# A nanobody against a DUF3617 family protein

The starting design was a 126-residue nanobody modelled against a DUF3617 family protein from unclassified Alphaproteobacteria, possibly a single domain of it. Structures and binding outcomes alike were computed, not measured. Residues are numbered sequentially along each chain, not by an antibody scheme.

Target: MRSFPLAIALAASLSGASFANAAQPAFVGTWGRDAAQCAVPQELQGAPMVFAKDRYDQHEAHCSFSKVSGKAPGWKISASCLVEGDRQAFDFRLSVHGEALTMTDEFGKQILKRCKSSAGN

Starting nanobody: EVQLQASGGGLVQAGGSLRLSCAASGRTLSFYAFAWFRQAPGKEREFVTAISGSGSNTSYTDSVKGRFTISRDNAKNTVYLEMNSLKPEDTAVYYCATVLSLGDWPYTVERAYKYWGQGTQVTVSS

The two are predicted to dock like this:
Amino acid sequence: MRSFPLAIALAASLSGASFANAAQPAFVGTWGRDAAQCAVPQELQGAPMVFAKDRYDQHEAHCSFSKVSGKAPGWKISASCLVEGDRQAFDFRLSVHGEALTMTDEFGKQILKRCKSSAGN
Amino acid sequence: EVQLQASGGGLVQAGGSLRLSCAASGRTLSFYAFAWFRQAPGKEREFVTAISGSGSNTSYTDSVKGRFTISRDNAKNTVYLEMNSLKPEDTAVYYCATVLSLGDWPYTVERAYKYWGQGTQVTVSS
């Protein structure tokens, strides 16, 4: 089982007085379909989506964002992803309204809810 | 390249049951949504059901709810469609299809699906 620790916390971020990076895009955080998905560990299929300002992780899918444009409440993202060992590019939009994140691609959209706790790593 | 093999079709009388299988060749496809579409003679292909990569999110067209069940076995890289209480209106070629889905969503739009099997004929006699 390989997990890349989420070094955000937020915060890239921990250089000393990390108070200087208090404003992150609203899409940063852990998001799931419901509370049950939010509780699934990253080692298991079905884990929630974990967004940082420049990357996304979910189980064995790992993406680096090559371009992030836009501003709250909506962003356009180009990403290079390694999904179960295969590299693929994805383009999608995110929007955040309250505790809901909408992820939109060419074929449709998905609505997720913010998970309560940070994932730790 | 993902290749799909649909099987399990046949002739069955109304009220009967069938189980279709869609085997994906190659690697584990745990981030791939799978769907079944069907096409009756002279009609456009229509969505039947879909399942997310994890198996925990499904969608069904209204006419099959309660009669059809989609499931998947990721260890065997296979998706199943259990069809019960079959009606003559269910007669069609059934196609399975798959696409990479990062959000674990079972897309219901035909254009979303990149890889398609050849189909398997289901015929329901009255």

The nanobody lay across several target strands and adjoining loops. In CDR1, Phe31 nestled among target residues 58–61, Val83 and Glu84, while Arg27, Ser30 and Tyr32 made polar contacts with the target's Asp86, Glu84 and Gln88, respectively. CDR2 reached target Gln45 and Arg33, and CDR3 stretched from target Phe90 to Phe107.

## Gly53Leu and Ala112Trp

The backbone of binder Gly53 hydrogen-bonded to target Gln45, and Ala112 in CDR3 rested against target Phe107. With both enlarged, the variant was predicted to bind more weakly. The model could not place it reliably. Crowding was plausible, but neither edit could be singled out.

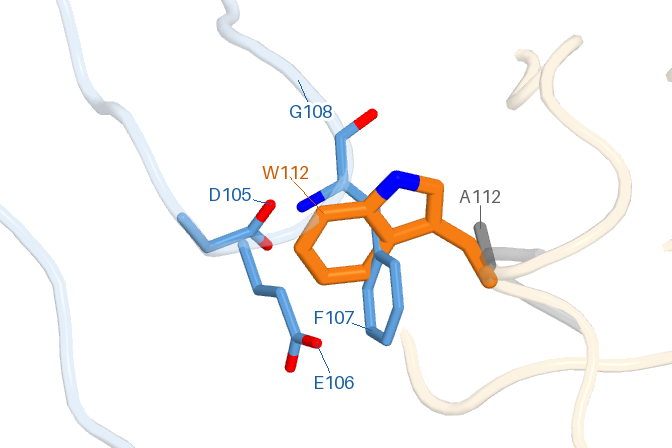
Ala112Trp laid onto the earlier pose near target Glu106 and Phe107, with the old side chain gray, the new one orange and target residues blue. In every panel, a dashed line is a polar contact in that particular model; the discussion ignores those that don't recur across predictions.

## Ala112Tyr

This variant changed only binder Ala112, beside target Phe107. Predicted affinity was lower. Tyrosine still met Phe107, but salt bridges from binder Asp104 to target Arg33 and binder Arg111 to target Glu106 disappeared, suggesting that the bulkier residue shifted CDR3.

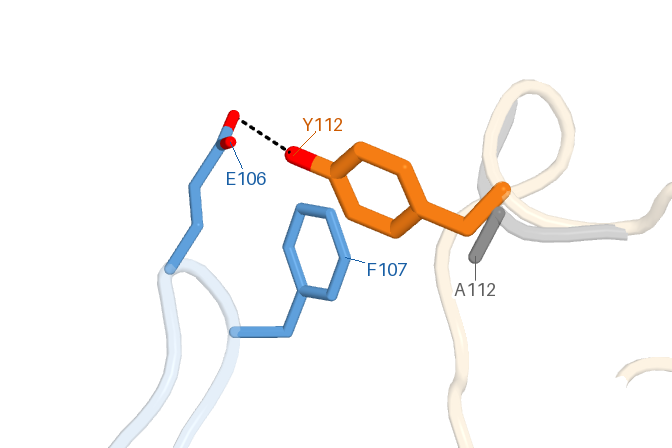
Ala112Tyr beside target Glu106 and Phe107, with the old binder laid onto the new pose.

## Ser54Lys

Ser54 in CDR2 only grazed target Gln45 and Gly46. Lysine was predicted to weaken binding greatly. No dependable pose emerged, so whether its length or its charge was responsible remained unclear.

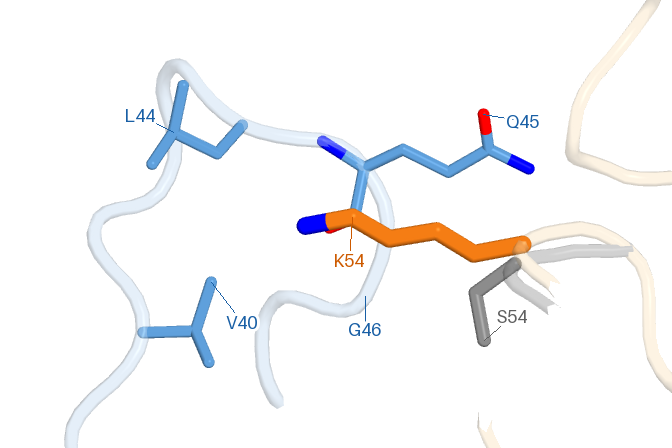
Ser54Lys laid onto the earlier pose near target Leu44, Gln45 and Gly46.

## Ala112Leu

Leucine replaced the binder alanine lying against target Phe107. Binding was predicted to be weaker, and the pose was uncertain. Together with the tyrosine result, this suggested limited room at position 112, even for a nonpolar side chain.

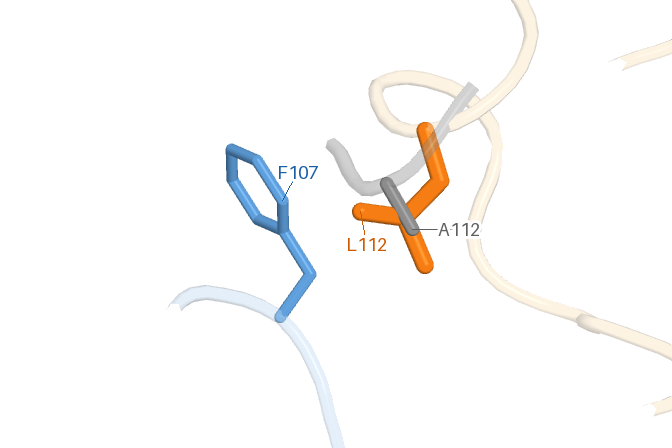
Ala112Leu beside target Phe107.

## Asp104Tyr

Asp104 in CDR3 formed a salt bridge with target Arg33. Tyrosine left predicted affinity far lower, without a convincing pose. Losing the charge, adding a ring or disturbing the loop could each have contributed.

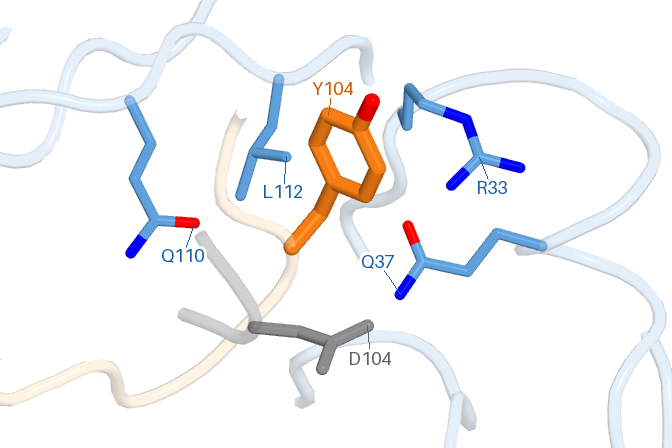
Asp104Tyr near target Arg33, Gln37 and Gln110.

## Ser54Asn and Ser56Asn

In CDR2, Ser54 brushed target Gln45 and Gly46, and Ser56 brushed target Arg33. Changing both to asparagine left predicted affinity essentially unchanged. Asn54 remained peripheral and Asn56 found no lasting partner. Binder Leu102 gained packing against target Cys63, and binder Trp105 against target Gly108 and Lys109, without evident benefit. The starting design remained the running best.

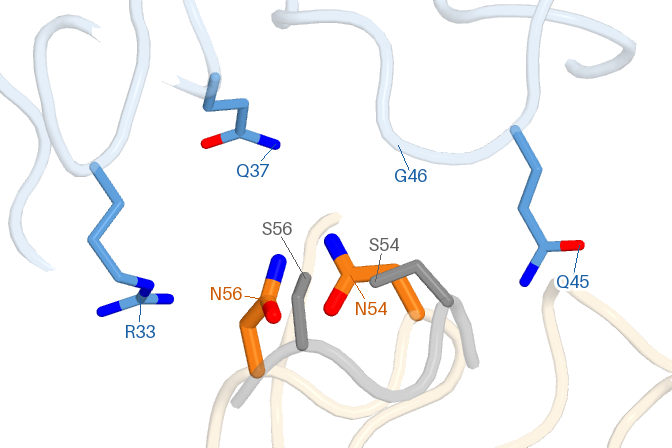
Ser54Asn and Ser56Asn near target Arg33, Gln37, Gln45 and Gly46.

## Leu100Thr

Leu100 in CDR3 lay against target Val83, Gln88 and Phe90. The threonine variant was predicted to bind more tightly and became the running best. Thr100 kept contact with Gln88 and Phe90 and added a hydrogen bond to Gln88. Offering both a methyl and a hydroxyl group, it probably suited this partly polar patch better.

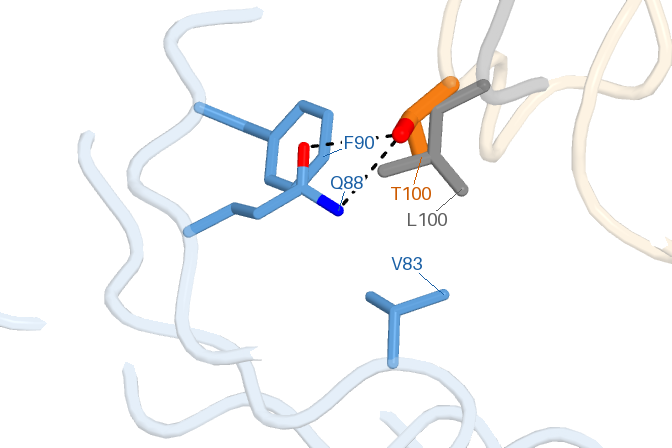
Leu100Thr with target Val83, Gln88 and Phe90.

## Ser56Asp and Trp105Leu

In the running best, binder Ser56 skimmed target Arg33, and Trp105 in CDR3 covered target Gly108, Lys109 and Gln110. Together the edits were predicted to strengthen binding, and both were carried forward. Asp56 formed a salt bridge with Arg33, while Leu105 retained Gly108 and Lys109. Binder Thr100 lost its packing against target Gln88. Either the new charge pair or the smaller side chain might have explained the gain.

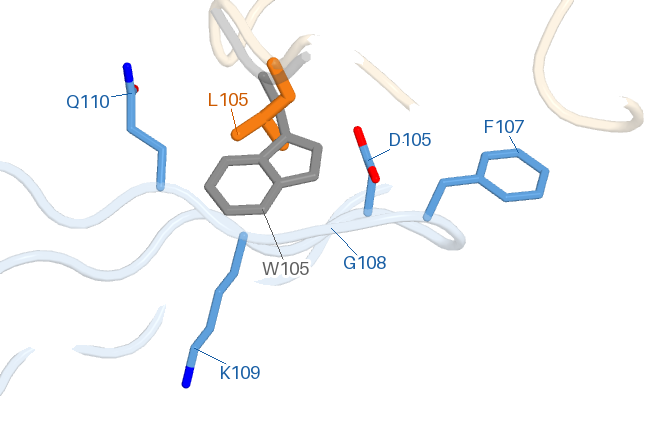
Trp105Leu beside target Gly108, Lys109 and Gln110.

## Gly103Pro and Leu105Trp

The backbone of Gly103 in CDR3 hydrogen-bonded to target Gln110, and binder Leu105 lay on target Gly108 and Lys109. This pair of edits lowered predicted affinity. Pro103 kept the hydrogen bond, and both new side chains leaned on Gln110. However, binder Tyr32 lost its bond to target Gln88, and binder Leu102 left target Tyr56. Stiffness, bulk or both may have reseated the loop.

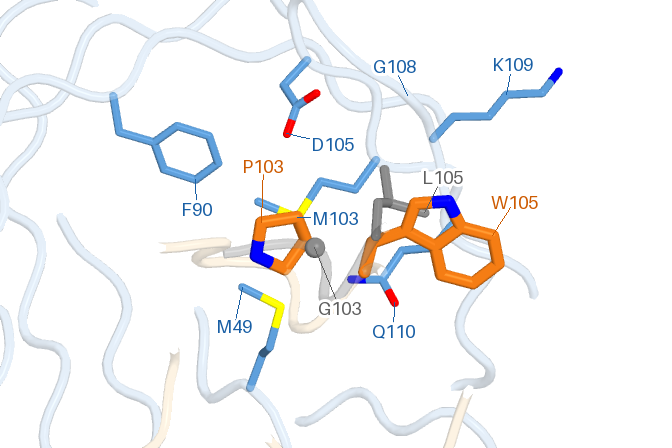
Gly103Pro and Leu105Trp near target Met103, Gly108, Lys109 and Gln110.

## Asp56Tyr

Binder Asp56 was salt-bridged to target Arg33. With tyrosine there, predicted affinity was higher, giving a new running best. The ring packed against Arg33, while binder Thr100 and Leu105 gained packing against target Gln88 and Gln110, respectively. Aromatic rings can lie favorably along arginine, which may have been worth more here than an exposed charge pair.

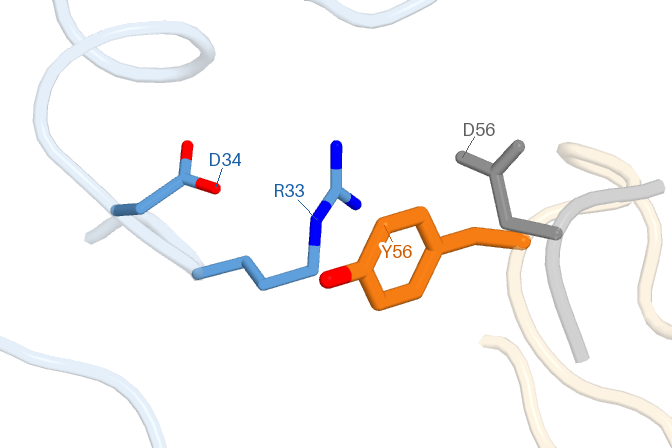
Asp56Tyr near target Arg33 and Asp34.

## Phe31Asp

Phe31 in CDR1 contacted target Gln58, His59, Ala61, Val83 and Glu84. Aspartate was predicted to bind much more weakly. It hydrogen-bonded to His59 and the backbone of target Glu60, but gave up most of the ring's packing and brought negative charge close to Glu84. Binder Tyr32 lost its bond to target Gln88, and binder Thr100 left target Phe90. New hydrogen bonds elsewhere to target Gln45 apparently could not compensate.

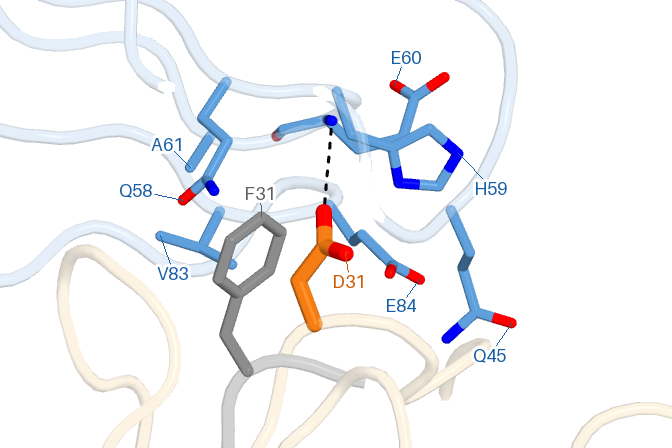
Phe31Asp among target His59, Glu60, Val83 and Glu84.

## Leu102Phe

Leu102 in CDR3 sat against the target's Tyr56 and Phe90. Phenylalanine caused a large drop in predicted affinity. It touched target Cys81 and Phe90 but not Tyr56. CDR1 contacts changed too: Ser30 lost its backbone bond to target Glu84, Phe31 left target Gln58, and Tyr32 lost its bond to target Gln88. The larger, rigid ring probably displaced the neighboring loop.

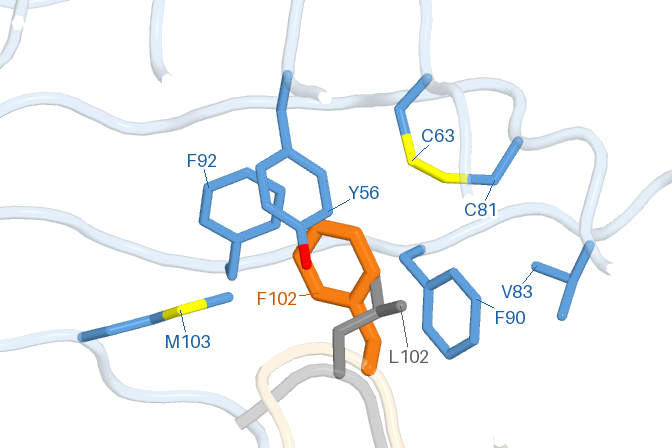
Leu102Phe among target Tyr56, Cys81 and Phe90.

## Phe31Tyr

This edit added a hydroxyl to the binder ring lying against target Gln58, His59, Ala61, Val83 and Glu84. It was predicted to weaken binding sharply. Tyr31 touched target Glu60 but lost Gln58 and Ala61, and the same Ser30 and Tyr32 bonds disappeared as in the preceding variant. The site seemed to need a close, nonpolar fit.

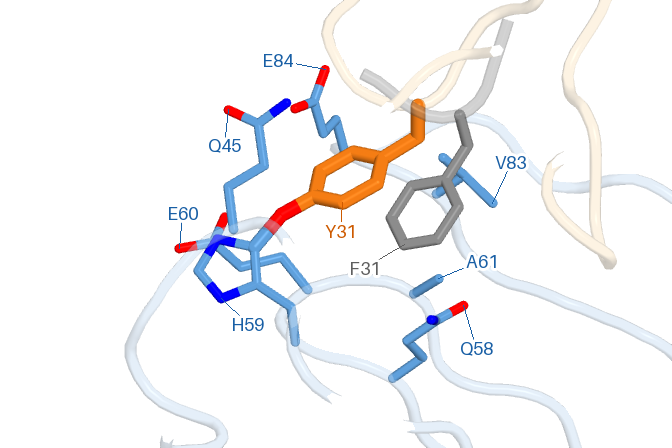
Phe31Tyr among target Gln58, His59, Glu60, Ala61, Val83 and Glu84.

## Arg111Gln

Arg111 in CDR3 formed a salt bridge with target Glu106 and rested on target Phe107. Predicted affinity held roughly steady with glutamine, and arginine was retained. Gln111 kept only the Phe107 contact, implying that the salt bridge contributed little.

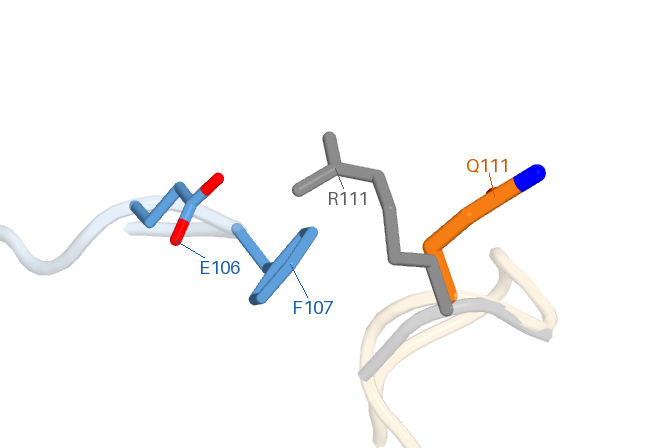
Arg111Gln beside target Glu106 and Phe107.

## Tyr56Trp

The binder's Tyr56 lay against target Arg33. Tryptophan made no appreciable difference to predicted binding, so tyrosine stayed. Trp56 also packed against Arg33, suggesting that either ring sufficed.

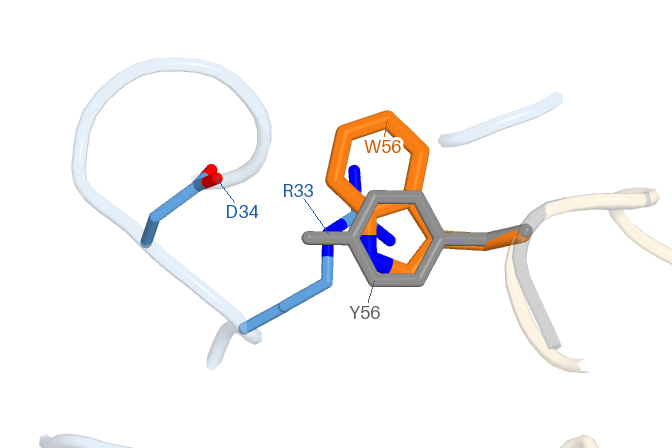
Tyr56Trp near target Arg33 and Asp34.

## The final design

The best design carried Ser56Tyr, Leu100Thr and Trp105Leu. It had a confidently modelled interface and was predicted to bind far more tightly than the start.

Final nanobody: EVQLQASGGGLVQAGGSLRLSCAASGRTLSFYAFAWFRQAPGKEREFVTAISGSGYNTSYTDSVKGRFTISRDNAKNTVYLEMNSLKPEDTAVYYCATVTSLGDLPYTVERAYKYWGQGTQVTVSS

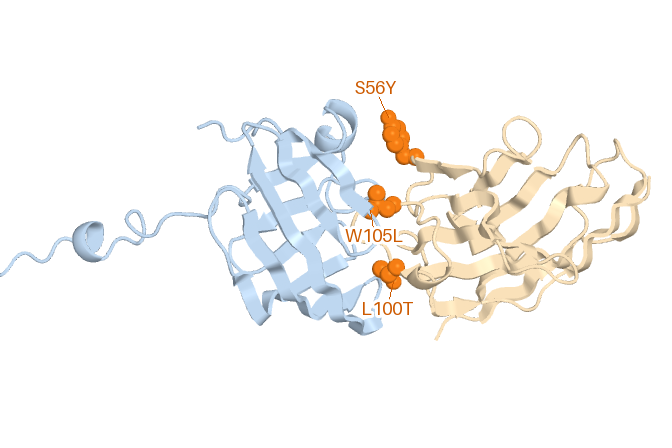
The final complex, with the target pale blue, the binder pale orange and side chains that differ from the start as orange spheres.

## What the target asks of a binder

The predictions favored close-fitting nonpolar side chains at the center: binder Phe31 between the target's Gln58–Ala61 segment and Val83, and binder Leu102 against target Tyr56 and Phe90. Beside them, they favored a small hydrogen-bonding residue at binder position 100, facing target Gln88. Stronger designs also kept binder Tyr32 bonded to that glutamine, a contact lost in several weaker variants.

Toward the edges, the predictions favored an aromatic ring at binder position 56 against target Arg33, and alanine at 112 against target Phe107. Leucine at binder position 105 fitted along target Gly108–Gln110, though its own contribution was never isolated. The charge at binder position 111 appeared dispensable.

The predictions argued against aspartate or tyrosine at binder position 31, phenylalanine at 102, lysine at 54 and bulk at 112. They also disfavored tyrosine at 104, even though the Asp104 salt bridge was not among the final design's modelled contacts.